User: Which surface of the target does this antibody Fv cover? The target is a DUF655 domain-containing protein from Candidatus Poseidoniales, possibly just one domain of it.

Target: MEETWARVIDHDLTDNVIVAISEGQMLLCRLEPKAGIDPLLTTTRVYIGTDASKRVNVERVLGMTNLGRVANHVKADLPLVIQIFIEENEKHFIDMFFNRAGNMSLKQHSFELLSGVGNKKAMQMVEARGSSGFETLAALNEACGIDAADLLAKRFHTELDDRNIQPRLIDLLLPVKA

Starting Fv: VH: EVQLVESGGGLVQPGGSLRLSCAASGFTFSSYDMHWVRQAPGKGLEWVGWIQPSDGNTDYADSVKGRFTISADTSKNTAYLQMNSLRAEDTAVYYCARDNLMLDYWGQGTLVTVSS VL: DIQMTQSPSSLSASVGDRVTITCRASQDIYYSLAWYQQKPGKAPKLLIYSADILESGVPSRFSGSGSGTDFTLTISSLQPEDFATYYCQQEDWNMFTFGQGTKVEIK

In silico complex, binder last:
Amino acid sequence: MEETWARVIDHDLTDNVIVAISEGQMLLCRLEPKAGIDPLLTTTRVYIGTDASKRVNVERVLGMTNLGRVANHVKADLPLVIQIFIEENEKHFIDMFFNRAGNMSLKQHSFELLSGVGNKKAMQMVEARGSSGFETLAALNEACGIDAADLLAKRFHTELDDRNIQPRLIDLLLPVKA
Amino acid sequence: EVQLVESGGGLVQPGGSLRLSCAASGFTFSSYDMHWVRQAPGKGLEWVGWIQPSDGNTDYADSVKGRFTISADTSKNTAYLQMNSLRAEDTAVYYCARDNLMLDYWGQGTLVTVSS
Amino acid sequence: DIQMTQSPSSLSASVGDRVTITCRASQDIYYSLAWYQQKPGKAPKLLIYSADILESGVPSRFSGSGSGTDFTLTISSLQPEDFATYYCQQEDWNMFTFGQGTKVEIK
Repeated sequence: MEETWARVIDHDLTDNVIVAISEGQMLLCRLEPKAGIDPLLTTTRVYIGTDASKRVNVERVLGMTNLGRVANHVKADLPLVIQIFIEENEKHFIDMFFNRAGNMSLKQHSFELLSGVGNKKAMQMVEARGSSGFETLAALNEACGIDAADLLAKRFHTELDDRNIQPRLIDLLLPVKA
Repeated sequence: EVQLVESGGGLVQPGGSLRLSCAASGFTFSSYDMHWVRQAPGKGLEWVGWIQPSDGNTDYADSVKGRFTISADTSKNTAYLQMNSLRAEDTAVYYCARDNLMLDYWGQGTLVTVSS
Repeated sequence: DIQMTQSPSSLSASVGDRVTITCRASQDIYYSLAWYQQKPGKAPKLLIYSADILESGVPSRFSGSGSGTDFTLTISSLQPEDFATYYCQQEDWNMFTFGQGTKVEIK
């Protein structure tokens, strides 16, 4: 398991621990901050890989955790952190999901994995996508009347909360390609 | 001062039930996970399960899953271990412990003996 | 589940000896390892957390090292009060597991 970057959810100054979510596989992790750094804001991108020259915020990766064990305010902030990650990587998620998604079965489209998207809405999204596809999340959102990054982030969050949910978009769409 | 006090241990027949309590003081109870750990006479430590009192999330060791239930009452600063369908191999001293990165404070333990 | 294997299961030592106890995890647990001391009839006591950080009030003769899968507890100069059983424990992911324990006895 090789993770290189994570996004800060919370920097607990009392316990001197950062809770973050990794970009590669959406793993919740506990990080030891380097001595003397300023408090890190939610959504800050930090390096957690093996290249010591890039470790400017993180002394050590202390270990992994899960959604059931993190504090309530961490649970509450997690969907926003994921949404910002998706927005900052929009080309990847458009190319790998929104422009490629097809039927999961004869009666169900992959867009229906997104909360609040039923079959009628999914078919409208397929029509709006057309043969040319979407170029940006902003164009997708306008054409379909949704907030695509928000919906995908909520789906990722649901999959983190229940590891038995299938299919897992986390496993299908990650990591983001360089 | 952080304090954890277990109670409710005793002698019970196989197939019986028993409820243990862990009364906590000296810290904000809802801010820490609480664990139950047991130790059979002359044996090592075995993790039993944990609870997050703020939302009621729990998990259990496979050896007790389906038979034991952990709960918490944040108004009483107390965690509970409900043990059902007890077996002779459940005989142990049962400890509760607070999770602050690791298990930093432990209670004194309460003995549960399962014997006919 | 992550299995924790301690070595040795017991040892005999004299006051003043350097004692080394090892713990191996079945998979990478990063630094998520604690060491506990337990004396007969008492609850375990946390000695070291995050692999190498001494808990407040623990004598400096205790030290921890390692990361990933291989961890070591060292007592640099054994004292009479150090004869006890020592447990490693990991606190990662889904389940928490203890090593089987290492009993340190007077020679």

Reply: The light chain lies along the target's strand from Arg60 to Met64, while the heavy chain covers the helical region around Arg69 and Lys75. All structures and outcomes here are computed, not measured. Numbering is sequential along each chain; residues marked heavy or light are the binder's, and the rest are the target's. Each step is compared with the incumbent, the best design so far.

User: Light Tyr30 packs on Val61, Gly63 and Met64, and light Asp52 forms a salt bridge with Arg60. Would light Y30T and D52T be worth keeping?

Reply: No, predicted binding declines sharply, and no reliable pose emerges. Threonine probably offers too little surface to replace the ring, and it lacks aspartate's charge.

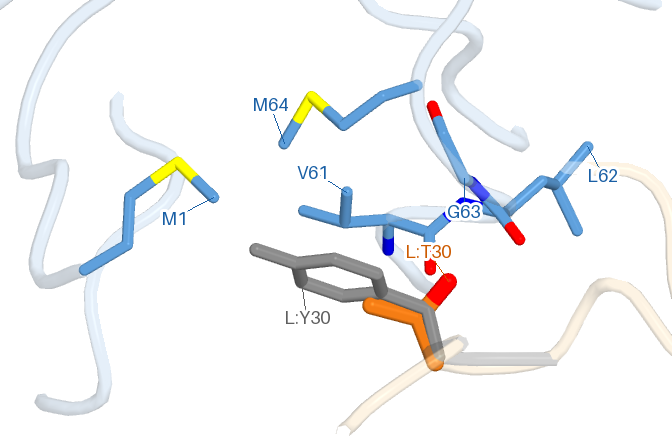
Light Y30T laid onto the earlier pose near Val61, Gly63 and Met64, with the old side chain gray, the new one orange and the target blue. In every panel, a dashed line is a polar contact in that particular model; some don't hold up in repeat predictions, and the text doesn't count them.

User: Heavy Leu101 rests on Val17, and light Ser32 hydrogen-bonds to Arg30 and the Leu62 backbone. Should I expect heavy L101Y with light S32F to change binding?

Reply: Yes, much for the worse in the prediction, which cannot place the binder with confidence. Phenylalanine has no hydroxyl, and either ring may crowd the interface.

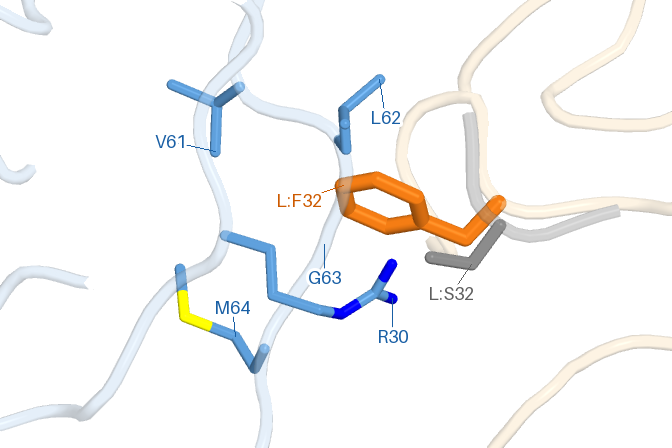
Light S32F laid onto the earlier pose beside Arg30 and Leu62.

User: Light Trp93 packs on Met1, Leu27 and Met64, its backbone bonding to Asn66; light Phe96 lies against Arg69. Do light W93E and F96W make the binder stick better?

Reply: No, modelled binding is worse. Light Trp96 still meets Arg69, but light Glu93 only grazes Asn66, and heavy Gln52 loses its bond to the Arg69 backbone. Glutamate probably suits that hydrophobic patch poorly.

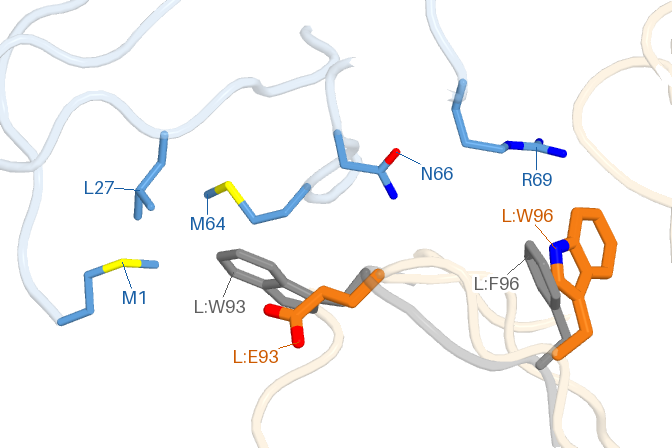
Light W93E and F96W with Met1, Leu27, Met64, Asn66 and Arg69.

User: Light Asn94 just brushes Asn66, and light Phe96 packs on Arg69. What do light N94S and F96P do to the complex?

Reply: They are predicted to weaken it greatly, leaving the pose uncertain. Proline removes the ring beside Arg69 and may distort the loop.

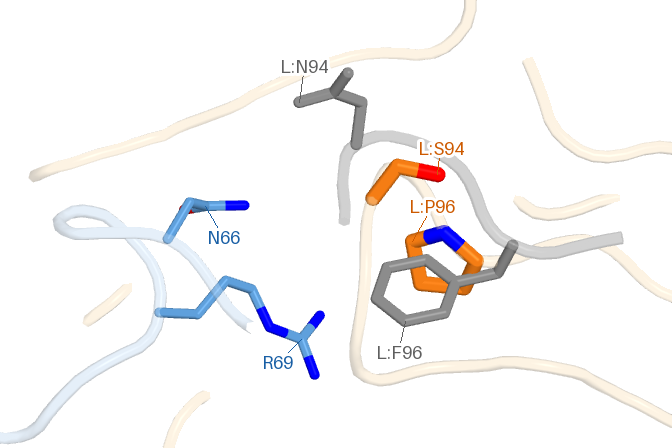
Light N94S and F96P near Asn66 and Arg69.

User: Heavy Asn100 hardly reaches Asp15; light Asp92 packs on Met64 and hydrogen-bonds to its backbone. Are heavy N100S and light D92N worth adopting?

Reply: Yes, predicted binding improves, and this becomes the incumbent. Light Asn92 keeps the Met64 contacts, while heavy Ser100 has no lasting partner. Heavy Leu101 now packs on Asp15, and light Glu91 gains a salt bridge with Arg30. A neutral amide may suit the backbone better, though neither swap can be credited alone.

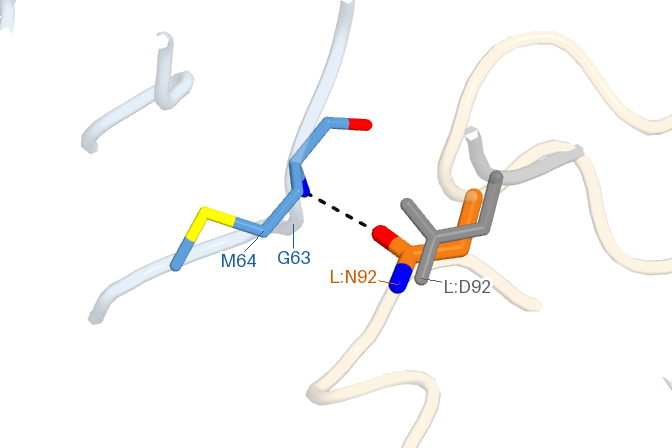
Light D92N beside Gly63 and Met64.

User: Heavy Asp55 pairs with Lys75, and light Asp52 with Arg60. Would heavy D55V with light D52E leave binding intact?

Reply: No, expected binding falls steeply, with no dependable pose. Glutamate keeps its charge, so I suspect the nonpolar valine facing a polar patch.

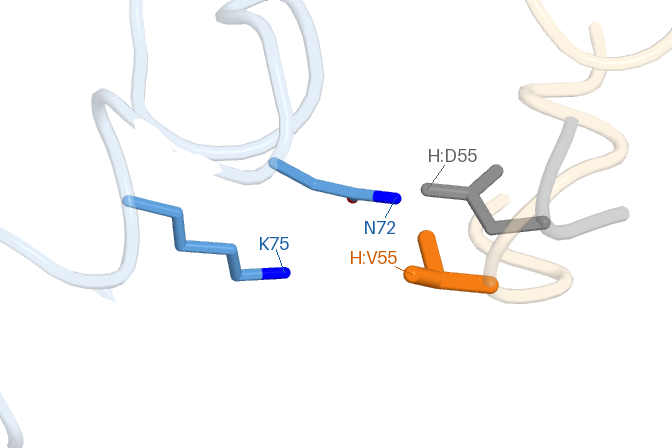
Heavy D55V near Asn72 and Lys75.

User: Light Asn92 and Trp93 both pack on Met64 and bond to its backbone, and the tryptophan also contacts Leu27 and Asn66. Do light N92L and W93L improve binding?

Reply: No, it is predicted to be far worse, and the complex has no convincing arrangement. Hydrophobicity alone seems insufficient: leucine supplies neither an amide nor a broad ring.

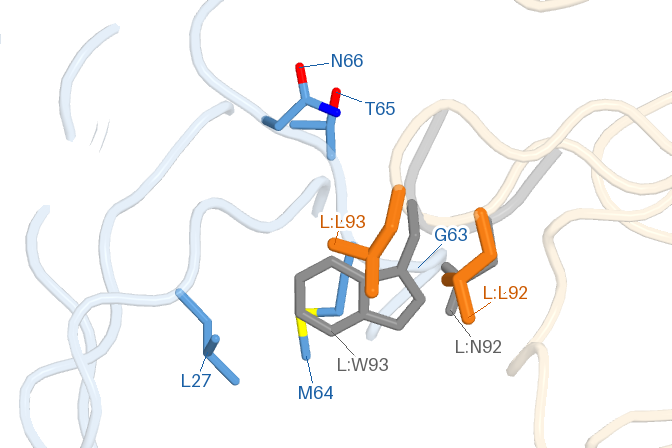
Light N92L and W93L near Leu27, Met64 and Asn66.

User: Heavy Leu101 sits against Asp15, and light Asn92 bonds to Met64. How do heavy L101K and light N92Y affect the complex?

Reply: It weakens severely in the model, and its pose is doubtful. Lysine might seem a natural partner for Asp15, but any benefit could be masked by a tyrosine too bulky for its site.

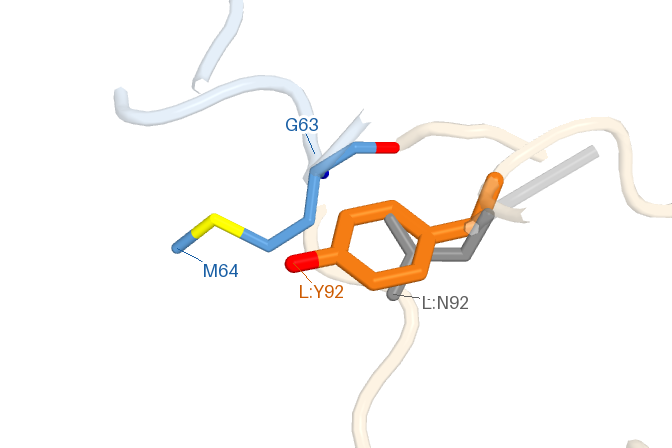
Light N92Y laid onto the earlier pose by Gly63 and Met64.

User: With heavy Leu101 on Asp15 and light Asp52 bridging to Arg60, would heavy L101P and light D52E be worth keeping?

Reply: No, computed binding declines. Light Glu52 preserves the salt bridge, but heavy Pro101 makes no consistent contact, so lost packing is a plausible cause.

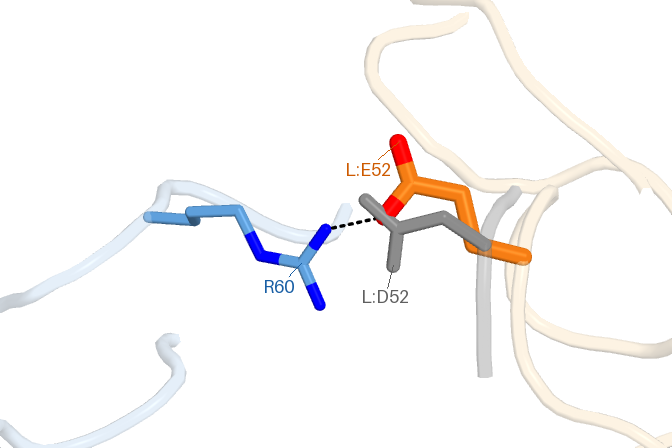
Light D52E beside Arg60.

User: Heavy Gln52 bonds to the Arg69 backbone, and heavy Asp55 pairs with Lys75. Should I expect heavy Q52Y and D55S to change binding?

Reply: Yes, for the worse, as predicted. Neither new residue holds on to the target, and heavy Leu101 leaves Asp15. Tyrosine may be the wrong shape here, and serine too short.

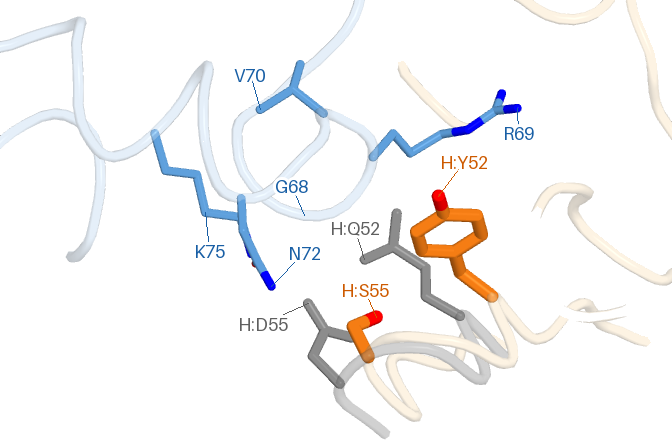
Heavy Q52Y and D55S near Arg69, Asn72 and Lys75.

User: Light Tyr30 covers Val61, Gly63 and Met64. In the incumbent, light Asn94 packs on Asn66 and Arg69 and hydrogen-bonds to the latter. Do light Y30Q and N94L tighten binding?

Reply: No, modelled binding is much worse. Light Gln30 touches only Gly63, and light Leu94 only Asn66. The loss probably reflects thinner coverage of the strand, the missing Arg69 contacts, or both.

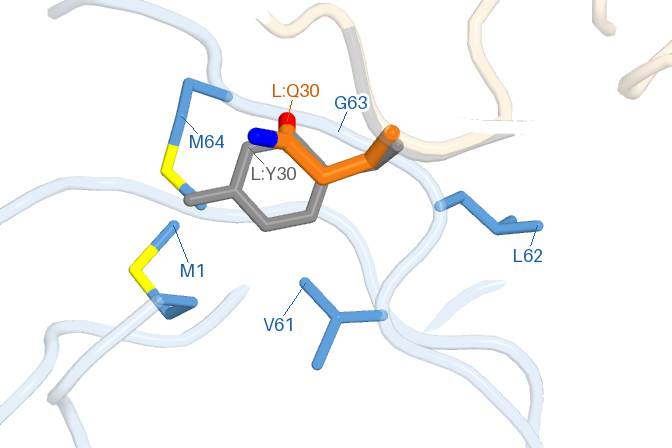
Light Y30Q with Val61, Gly63 and Met64.

User: Light Tyr31 packs on Arg60 and Leu62, pairing backbones with Leu62; light Ile53 skims Glu32 and Arg60. What do light Y31W and I53V do?

Reply: They weaken the predicted complex greatly, and no trustworthy pose results. The contacts don't explain it, though tryptophan may be too large.

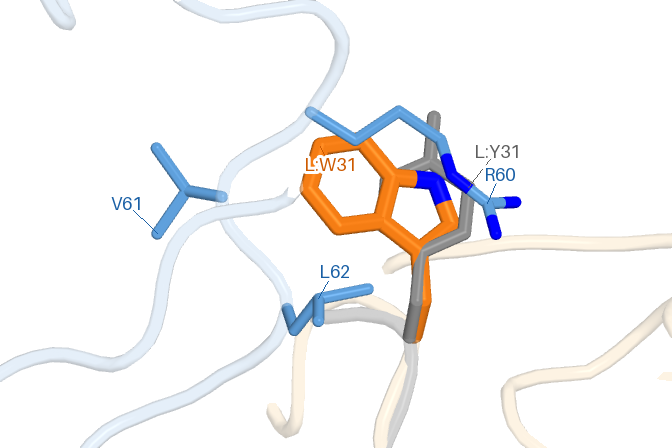
Light Y31W laid onto the earlier pose near Arg60 and Leu62.

User: Heavy Asp33 forms a salt bridge with Arg69, and light Tyr31 lies on Arg60 and Leu62. Are heavy D33S and light Y31H worth adopting?

Reply: No, expected binding declines. Light His31 keeps the tyrosine's contacts and adds a bond to the Val61 backbone, while light Ser50 reaches Arg60 and light Glu91 meets Arg69. But heavy Ser33 scarcely touches Arg69, heavy Gln52 and Leu101 lose their contacts, and light Asn92 stops packing on Met64. The missing salt bridge probably outweighs the gains.

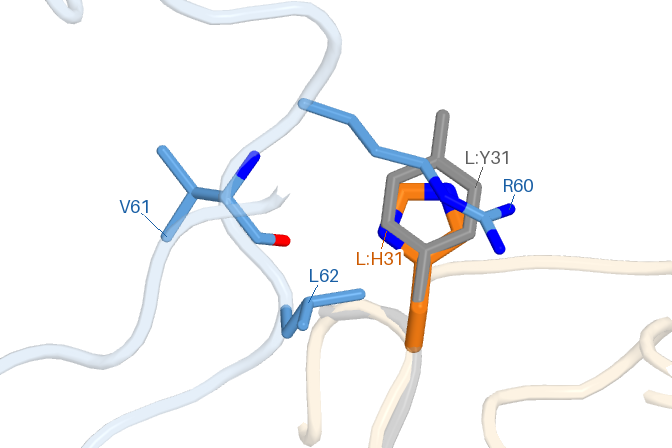
Light Y31H with Arg60, Val61 and Leu62.

User: Light Tyr30 and Tyr31 together cover the strand from Arg60 to Met64. Would light Y30S and Y31E leave binding intact?

Reply: No, predicted binding drops heavily, and the binder's placement is unclear. Removing both rings probably strips away too much packing.

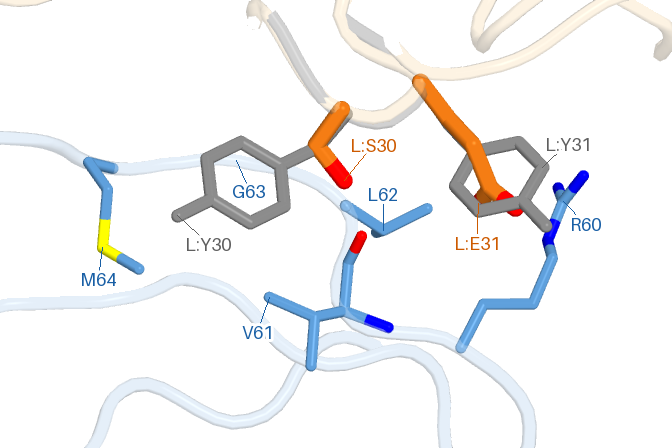
Light Y30S and Y31E laid onto the earlier pose along Arg60 to Met64.

User: Heavy Asp99 pairs with Arg69, and light Ser32 bonds to Arg30 and Leu62. Do heavy D99R and light S32P help the binder stick?

Reply: No, computed binding is far worse, with no credible pose. The new arginine probably repels Arg69, and proline lacks both the hydroxyl and the backbone NH of serine.

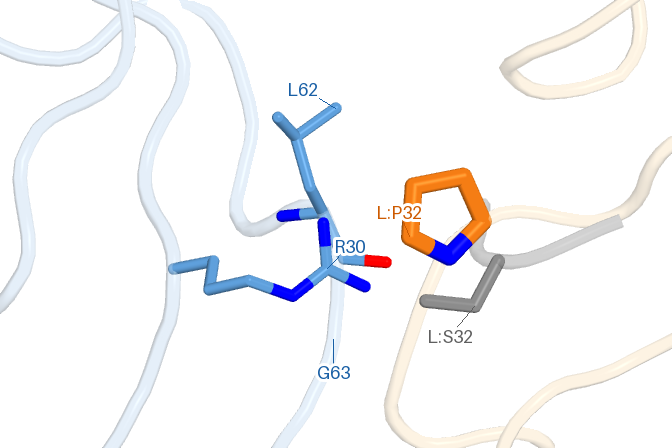
Light S32P laid onto the earlier pose near Arg30 and Leu62.

User: Heavy Ser54 has no regular partner, and heavy Asp55 pairs with Lys75. What do heavy S54E and D55N do to the complex?

Reply: They strengthen it in the prediction, making this the incumbent. Both new residues pack on Asn72 and hydrogen-bond to it, and heavy Gln52 gains a bond to Lys75. This polar network seems to more than replace the salt bridge, although each swap's share is unknown.

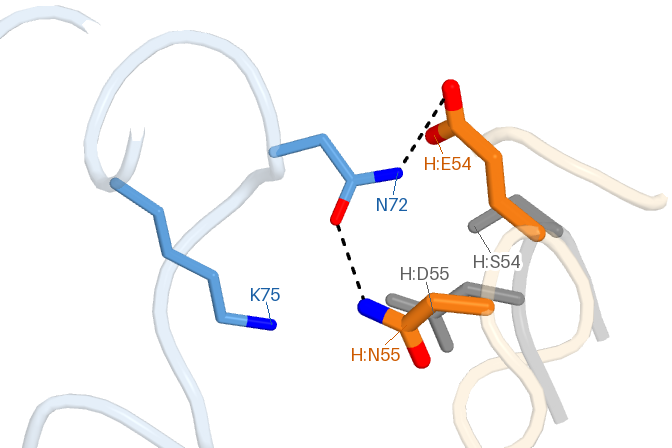
Heavy S54E and D55N with Asn72 and Lys75.

User: Heavy Asp33 bridges to Arg69, and light Tyr31 packs on Arg60 and Leu62. Would heavy D33V and light Y31V be worth keeping?

Reply: No, modelled binding declines sharply, and the pose cannot be trusted. Valine probably replaces neither the charge nor the flat ring.

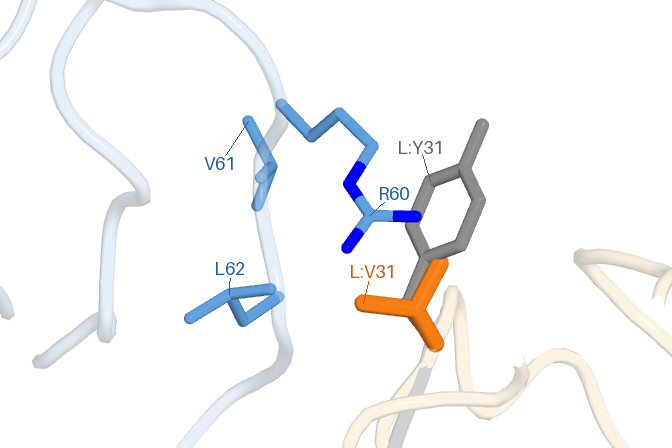
Light Y31V laid onto the earlier pose beside Arg60 and Leu62.

User: Which design is best overall?

Reply: The one carrying heavy S54E, D55N and N100S with light D92N. It is predicted to bind far better than the start, with a confidently modelled interface.

Final Fv: VH: EVQLVESGGGLVQPGGSLRLSCAASGFTFSSYDMHWVRQAPGKGLEWVGWIQPENGNTDYADSVKGRFTISADTSKNTAYLQMNSLRAEDTAVYYCARDSLMLDYWGQGTLVTVSS VL: DIQMTQSPSSLSASVGDRVTITCRASQDIYYSLAWYQQKPGKAPKLLIYSADILESGVPSRFSGSGSGTDFTLTISSLQPEDFATYYCQQENWNMFTFGQGTKVEIK

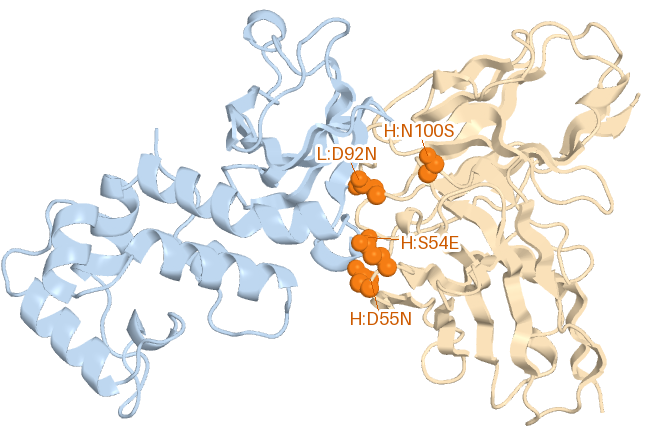
The whole final complex, target pale blue and binder pale orange, with side chains that differ from the start as orange spheres.

User: What does this target want from a binder?

Reply: Along the Arg60 to Met64 strand, the predictions favor aromatic cover from light Tyr30, Tyr31 and Trp93, with small polar side chains at light Ser32 and Asn92 bonding to the target's backbone. They favor acids facing the arginines: heavy Asp33 and Asp99 at Arg69, light Asp52 at Arg60, and light Glu91 at Arg30. Heavy Trp50 and light Asn94 and Phe96 also pack around Arg69, and heavy Leu101 meets Asp15. Near Asn72 and Lys75, they favor the hydrogen-bonding group of heavy Gln52, Glu54 and Asn55.

Because the swaps come in pairs, individual blame remains an inference. Still, the predictions argue against removing the rings on the strand, adding bulk at light positions 32 and 92, putting proline in the contact loops, and neutralizing or reversing the charges that face Arg69.